# Side-chain replacements in an antibody Fv against an M15 family metallopeptidase

The starting design is an antibody Fv that sits mainly on the loops of its target, an M15 family metallopeptidase from an Armatimonadota bacterium. Every complex described here is a computed model, and every binding outcome is a prediction drawn from those models.

Target: MSASKAGLDPEFVKKLNRFEEALAKQDIKVVMTCGYRSLEEQNKLYAKGRTAPGSIVTNARGGYSWHNWGLAADYAFIINGKVTWNGPWDIFGKVAASCGLEWGGGWKKFKDRPHVQWTKGQTLAQMRAAKRARQ

Starting design: VH: QVQLVQSGAEVKKPGSSVKVSCKASGYTFTDYDIHWVRQAPGQGLEWMGIITLDYSNTYYNQRFKGRVTITADESTSTAYMELSSLRSEDTAVYYCARTSGFHPYIAYWGQGTLVTVSS VL: DIVMTQTPLSLSVTPGQPASISCRSSQSLFDFGFPPSLHWYLQKPGQSPQLLIYKVFNQGSGVPDRFSGSGSGTDFTLKISRVEAEDVGVYYCMQSHSRLNTFGQGTKLEIK

In silico complex, binder last:
Amino acid sequence: MSASKAGLDPEFVKKLNRFEEALAKQDIKVVMTCGYRSLEEQNKLYAKGRTAPGSIVTNARGGYSWHNWGLAADYAFIINGKVTWNGPWDIFGKVAASCGLEWGGGWKKFKDRPHVQWTKGQTLAQMRAAKRARQ
Amino acid sequence: QVQLVQSGAEVKKPGSSVKVSCKASGYTFTDYDIHWVRQAPGQGLEWMGIITLDYSNTYYNQRFKGRVTITADESTSTAYMELSSLRSEDTAVYYCARTSGFHPYIAYWGQGTLVTVSS
Amino acid sequence: DIVMTQTPLSLSVTPGQPASISCRSSQSLFDFGFPPSLHWYLQKPGQSPQLLIYKVFNQGSGVPDRFSGSGSGTDFTLKISRVEAEDVGVYYCMQSHSRLNTFGQGTKLEIK
Repeated sequence: MSASKAGLDPEFVKKLNRFEEALAKQDIKVVMTCGYRSLEEQNKLYAKGRTAPGSIVTNARGGYSWHNWGLAADYAFIINGKVTWNGPWDIFGKVAASCGLEWGGGWKKFKDRPHVQWTKGQTLAQMRAAKRARQ
Repeated sequence: QVQLVQSGAEVKKPGSSVKVSCKASGYTFTDYDIHWVRQAPGQGLEWMGIITLDYSNTYYNQRFKGRVTITADESTSTAYMELSSLRSEDTAVYYCARTSGFHPYIAYWGQGTLVTVSS
Repeated sequence: DIVMTQTPLSLSVTPGQPASISCRSSQSLFDFGFPPSLHWYLQKPGQSPQLLIYKVFNQGSGVPDRFSGSGSGTDFTLKISRVEAEDVGVYYCMQSHSRLNTFGQGTKLEIK
């Protein structure tokens, strides 16, 4: 099962399509597991293991994830017809960079190998401030 | 840089209580969860409980039957773990630990506090 | 409770040789859309535990590339491609899939 690209920035989608195609040319098949996530959806995830049942899955409230702005996507590999996180992450990261995407597996801190994003040189604080100004 | 500095070793009698402190620095105290984990001499790690970021919720390992209370003081950036009705088998090193990352995992550990319970 | 079972409980390894530690959970750690919440810690003699690997595959800050993790479902593995003297200590897996976090019983690694 794959996540929809609905709600993602259109230019970001172009980068993601190039990224997926470039991986496929290297015989690496991927599936998007998460794309756009609304502020409300993010706050529901944040509540898990805090005010709602389940385990803690995120430290980000609504607006504190690039997924909330349609500028991030998470992936898994498809190997032998099965979804898996056991795969060629080094190649994944190099291909992401070649497509103008920032790869979370290359971060010095808080590595997130499945994650790619395109911040356009903005910060999450700037994104939240711009939204508040429109309200 | 993230630091978790715990209070010093304690010797306690059975039936009493102990309160271990964990002073955090190098980050905004309310941004990350604090876990407590203990380790009896020569044994493995045992998870005791958590206080969530913004310090509004706690959850405890039921093995302790309500003897554990985890609190925090935002004004001093300090978390506390209190264990009551102490028994000799509560002799252990007690660790506080902070999470990291968007998908949280325990990442930073205090130096540990030895609590010895003896008659 | 999710029980985490490590094998072996003790390893004696010649320097430069690989090592592999298995961790099995009593319940699947599958979390649709997310890598499993399975982490590895090293406790060197006389020290606090330190993070090695988080979310199955991600190396902690400052952790050498010779440490790698793999697995899914109930079966997880930590590999050390070339064991060094500084790798001596006790290795723990830990799951945070459930609200009640649990550790494996530990695997002691010694140099032969």

Numbering runs sequentially along each chain, and binder residues are marked VH or VL. VH Asp33 forms a salt bridge with target Arg50, while CDR-H3 lies along the target loop around Ile56 to Asn59. CDR-L1 meets target Met1, Trp85 and Pro114, and CDR-L2 reaches target Trp85, Lys111 and Arg113. Each variant is made from the reference, the best design so far, and compared with it.

## 1. VH G101P

Q: In which direction, if any, does VH G101P move binding?

A: Sharply upward, in the prediction. Glycine in this CDR-H3 position makes a backbone hydrogen bond to target Asn59. Proline gives that up and rests against target Phe110. Meanwhile, VH Tyr55 takes over from VH Asn57 in packing against target Arg50. Proline's nonpolar ring suits an aromatic neighbour and may also steady the loop. This variant becomes the reference.

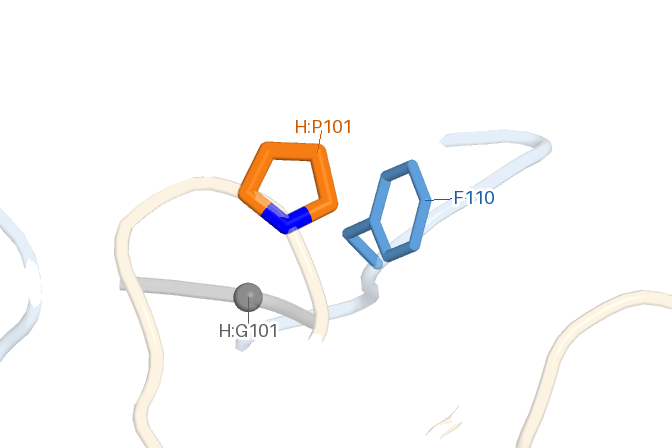
VH G101P beside target Phe110, with the old side chain in gray, the new one in orange and the target in blue. Dashes in these pictures mark polar contacts in a single prediction; the description keeps to bonds found in a majority of the models.

## 2. VL G33E

Q: Could you tell me whether VL G33E makes a weaker binder?

A: Not weaker; it is predicted to be stronger, in fact. The CDR-L1 glycine only grazes the target. Glutamate makes a backbone hydrogen bond to target Thr33 and a salt bridge with target Arg37, and VL Phe34 gains contact with target Leu45. Pairing opposite charges is a likely source of the gain. The replacement is carried forward.

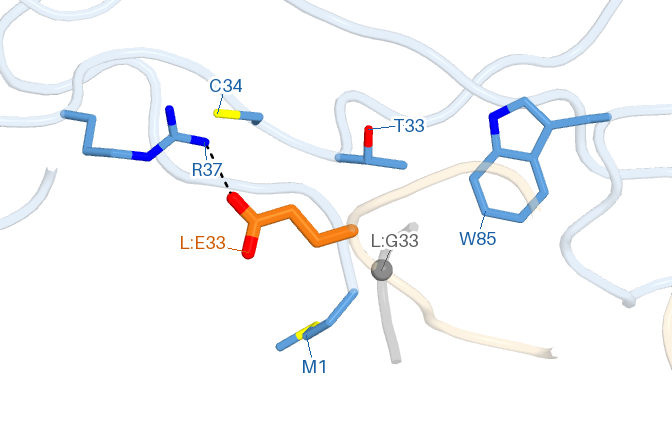
VL G33E with target Met1, Thr33, Cys34, Arg37 and Trp85.

## 3. VL P35G

Q: Would the VL P35G variant outcompete the reference for the target?

A: Yes, the models suggest it would. Proline lies against target Trp85 and Pro114, whereas glycine hardly reaches Trp85. New contacts appear elsewhere, however: VL Glu33 with target Cys34, VL Arg99 with target Gly54, and VH Asn57 with target Arg50. A more flexible CDR-L1 may let the interface settle more closely. The glycine is kept.

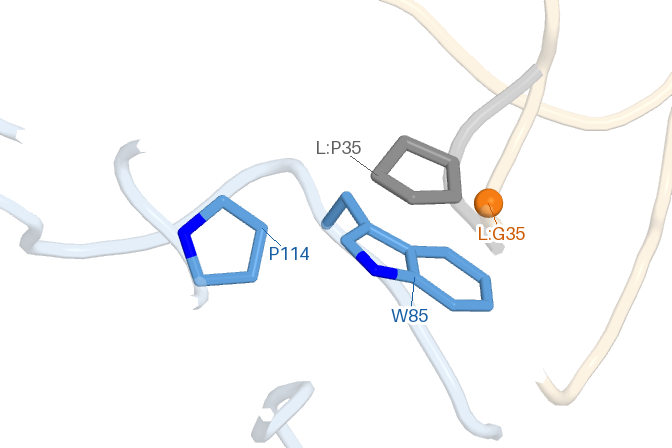
VL P35G with target Trp85 and Pro114.

## 4. VL F30L

Q: Is binding lost with VL F30L?

A: No, predicted binding is preserved. Phenylalanine in this CDR-L1 position covers target Val83 and Trp85, and the smaller leucine keeps only Trp85. VH His103 gains a hydrogen bond to target Asp112, while losses include the one from VH Thr99 to target Asn59. These shifts may roughly cancel. The reference stays as it is.

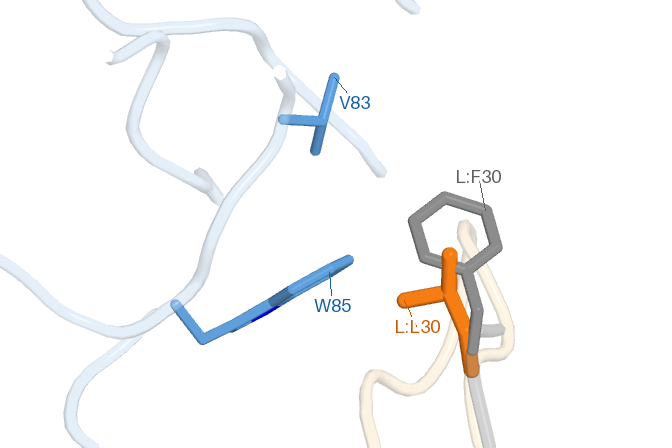
VL F30L with target Val83 and Trp85.

## 5. VH N57Q

Q: Which way, if either, does binding shift with VH N57Q?

A: The prediction shows no clear shift. The CDR-H2 asparagine touches target Arg50 and hydrogen-bonds to its backbone. The longer glutamine keeps the contact without the bond, which suggests that the bond adds little. The reference retains asparagine.

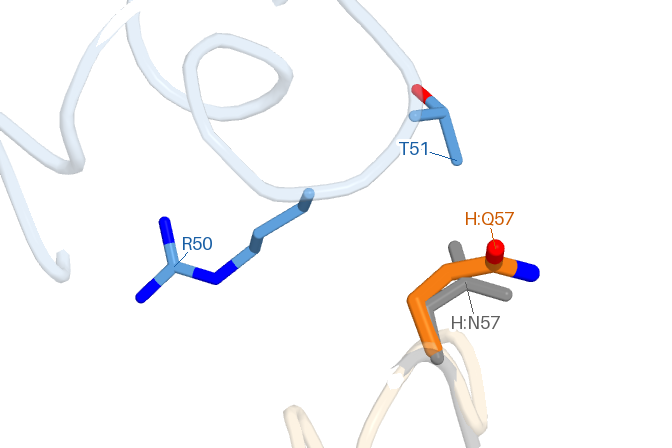
VH N57Q with target Arg50 and Thr51.

## 6. VL Y54E

Q: Might VL Y54E weaken the binder?

A: It is expected to be no weaker, just about equivalent. This framework tyrosine leans on target Phe110 and Lys111 and hydrogen-bonds to the Lys111 backbone. Glutamate scarcely meets either and forms no salt bridge with the lysine. VH Ala107, VH Tyr108 and VL Leu51 come into contact with target Phe110, perhaps making up the loss. The replacement is not kept.

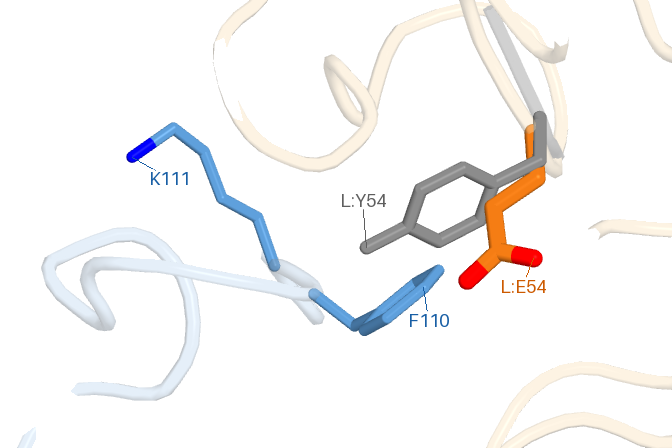
VL Y54E with target Phe110 and Lys111.

## 7. VL F32L

Q: Would VL F32L beat the reference in a contest for the target?

A: No, it is predicted to lose. The CDR-L1 phenylalanine spans a largely nonpolar patch of target Met1, Val31, Thr33 and Val83, which leucine only skims. VL Phe30 also loses contact with target Val83, and VL Glu33 with target Cys34. Leucine seems too small for the patch, and new contacts at target Phe110 do not appear to compensate. The reference stands.

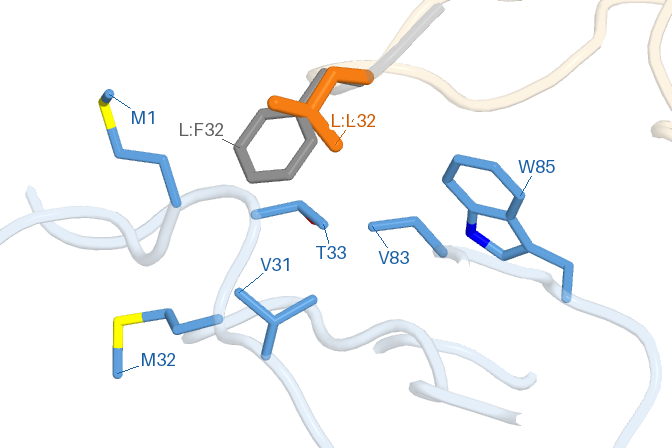
VL F32L with target Met1, Val31, Thr33, Val83 and Trp85.

## 8. VL F32D

Q: Does VL F32D cost any binding?

A: Yes, modelled binding declines steeply. Of the patch that phenylalanine covers, aspartate merely brushes target Thr33. VL Phe30 comes away from target Val83 and Trp85, and VL Glu33 from target Cys34. A short, charged side chain probably fares worse than leucine because it offers little nonpolar surface and is costly to remove from water. Phenylalanine stays.

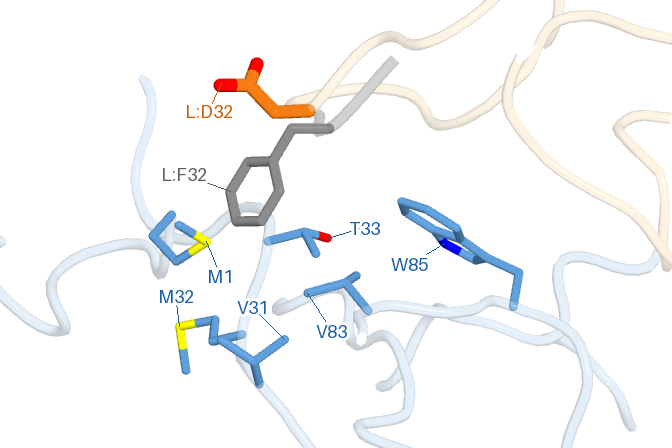
VL F32D with target Met1, Val31, Thr33, Val83 and Trp85.

## 9. VL E33K

Q: What is the direction of any change in binding with VL E33K?

A: Downward: predicted binding deteriorates. Lysine still touches target Cys34, but the salt bridge with target Arg37 is gone, and a positive charge now sits near that arginine. This supports the idea that charge pairing matters here. The reference keeps glutamate.

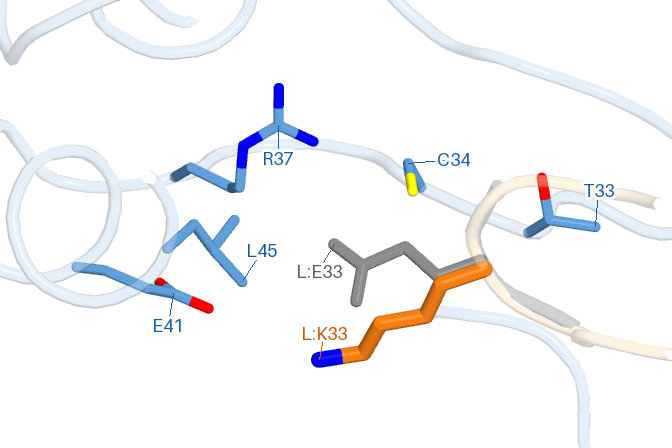
VL E33K with target Thr33, Cys34, Arg37, Glu41 and Leu45.

## 10. VH P104N

Q: Can you say whether VH P104N gives a weaker binder?

A: Yes, a weaker one, as computed. The CDR-H3 proline rests along target Ile56, Val57 and Thr58. Asparagine reaches only Ile56, though it adds a hydrogen bond to that residue's backbone. The bond apparently cannot replace the fit and rigidity of the ring. The variant is set aside.

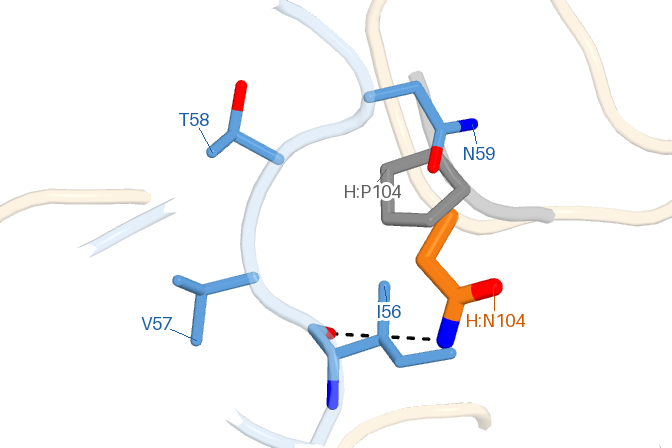
VH P104N with target Ile56, Val57, Thr58 and Asn59.

## 11. VL F57I

Q: Would the VL F57I variant win the target from the reference?

A: Yes, plausibly, going by the prediction. In CDR-L2, isoleucine keeps phenylalanine's contacts with target Trp89, Arg113 and Pro114, including the backbone hydrogen bond to Arg113, and drops target Trp85. The contacts do not explain the gain, although a compact, branched side chain may fit more easily. This variant is the new reference.

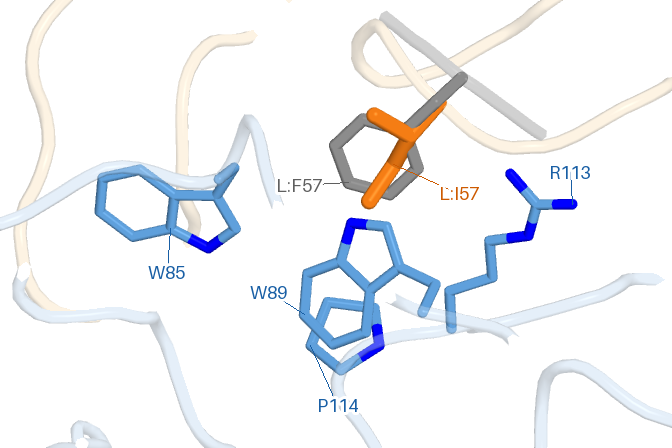
VL F57I with target Trp85, Trp89, Arg113 and Pro114.

## 12. VL S61D

Q: Is any binding given up with VL S61D?

A: No, it holds about level in the models. The CDR-L2 serine has only glancing contact with target Lys108, Lys109 and Phe110. Aspartate settles against Lys109 and hydrogen-bonds to the Phe110 backbone, but VL Tyr54 stops packing against that phenylalanine. The trade looks even, and the reference is unchanged.

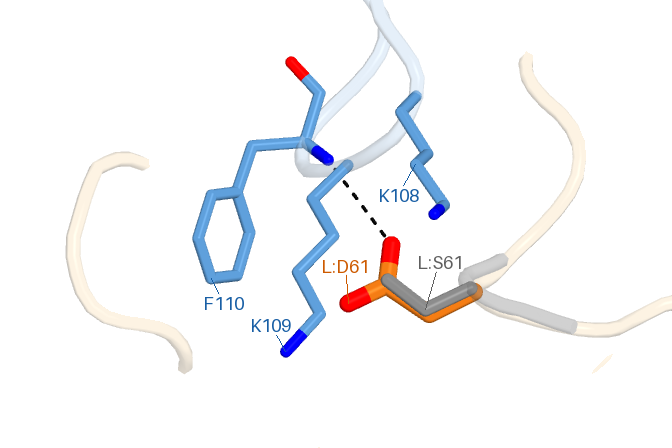
VL S61D with target Lys108, Lys109 and Phe110.

## 13. VH S100L

Q: Does binding go up, down or neither with VH S100L?

A: Neither, by the prediction. Leucine retains serine's backbone hydrogen bond to target Asn59 and adds contact with target Phe110, while VL Glu33 loses touch with target Cys34. With VH Pro101 already against target Phe110, more nonpolar surface there may add little. Serine remains.

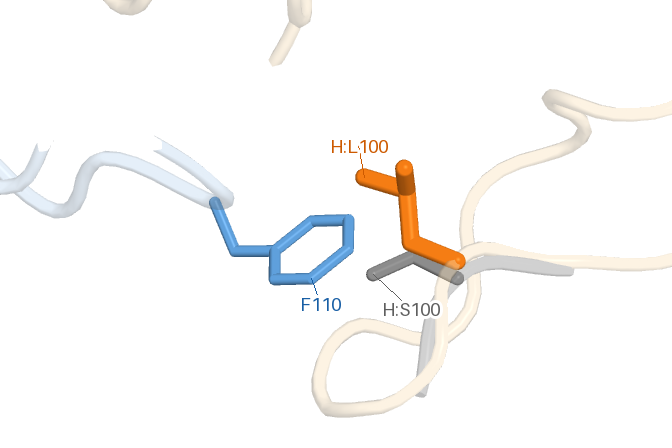
VH S100L with target Phe110.

## 14. VL F32T

Q: I wonder, is the binder weaker with VL F32T?

A: Yes, it is predicted to be weaker. Threonine makes only faint contact with target Thr33 and Trp85, leaving most of phenylalanine's patch uncovered, and VL Phe30 again loses target Val83. As with leucine and aspartate, a smaller side chain seems unable to stand in for the ring. The reference holds.

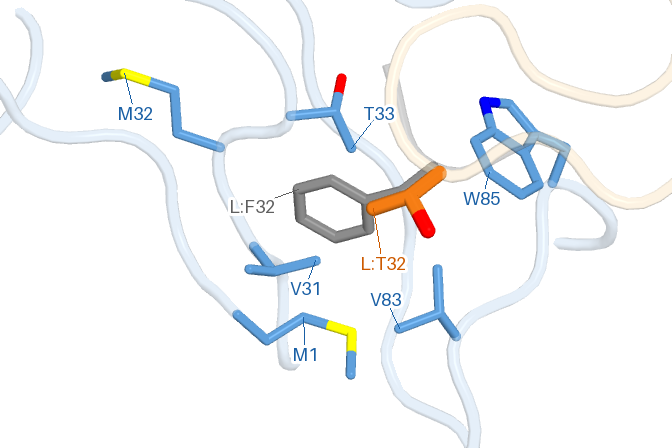
VL F32T with target Met1, Val31, Thr33, Val83 and Trp85.

## 15. VH P104L

Q: Would VH P104L outcompete the reference?

A: No, it would be expected to lose. Leucine matches proline's contacts with target Ile56, Val57 and Thr58 and adds Asn59. Elsewhere, VH Ser100 meets target Phe110, and VL Arg99 loses its hydrogen bond to the backbone of target Gly49. Since both a polar and a nonpolar replacement fall short, proline's hold on the loop's shape may matter more than the extent of contact. Proline is retained.

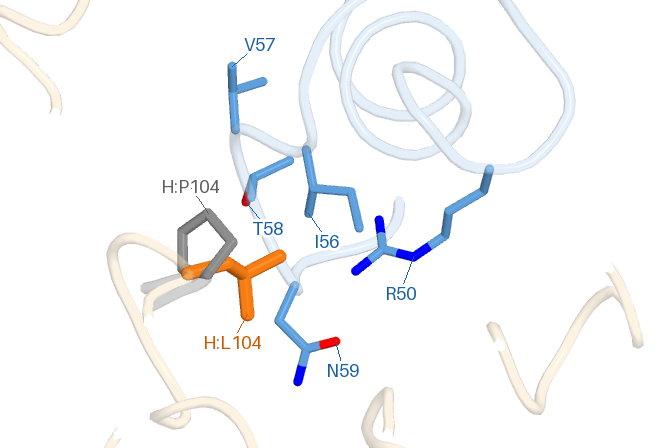
VH P104L with target Arg50, Ile56, Val57, Thr58 and Asn59.

## The final design and what the target wants

The best design carries VH G101P with VL G33E, P35G and F57I, and is predicted to bind far better than the start.

Final design: VH: QVQLVQSGAEVKKPGSSVKVSCKASGYTFTDYDIHWVRQAPGQGLEWMGIITLDYSNTYYNQRFKGRVTITADESTSTAYMELSSLRSEDTAVYYCARTSPFHPYIAYWGQGTLVTVSS VL: DIVMTQTPLSLSVTPGQPASISCRSSQSLFDFEFGPSLHWYLQKPGQSPQLLIYKVINQGSGVPDRFSGSGSGTDFTLKISRVEAEDVGVYYCMQSHSRLNTFGQGTKLEIK

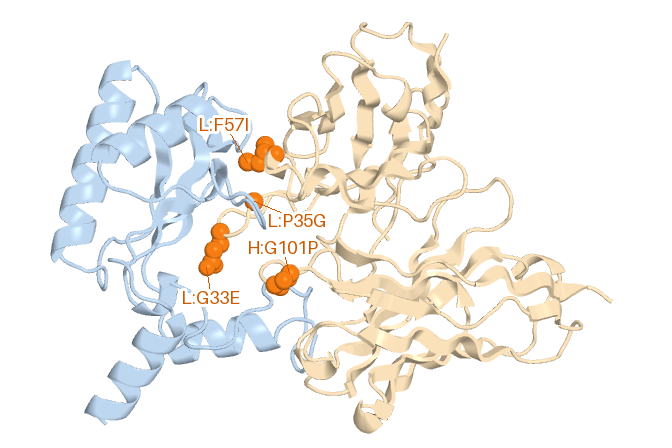
The whole final complex, with the target in pale blue, the binder in pale orange and the side chains that differ from the start as orange spheres.

In CDR-L1, the predictions favor a large aromatic ring at VL 32 over target Met1, Val31, Thr33 and Val83, an acidic side chain at VL 33 facing target Arg37, and glycine over proline at VL 35. In CDR-L2, they prefer isoleucine to phenylalanine at VL 57, against target Trp89, Arg113 and Pro114. In CDR-H3, they favor proline both at VH 101, beside target Phe110, and at VH 104, along target Ile56 to Thr58. Salt bridges from VH Asp33 to target Arg50 and from VH Asp54 to target Arg61 also feature in the final model, though no variant tests them.

VL 30, 54 and 61 and VH 57 and 100 tolerate the replacements tried, with no clear predicted benefit. The predictions argue against a smaller side chain at VL 32, especially an acidic one, against a positive charge at VL 33, and against giving up the proline at VH 104.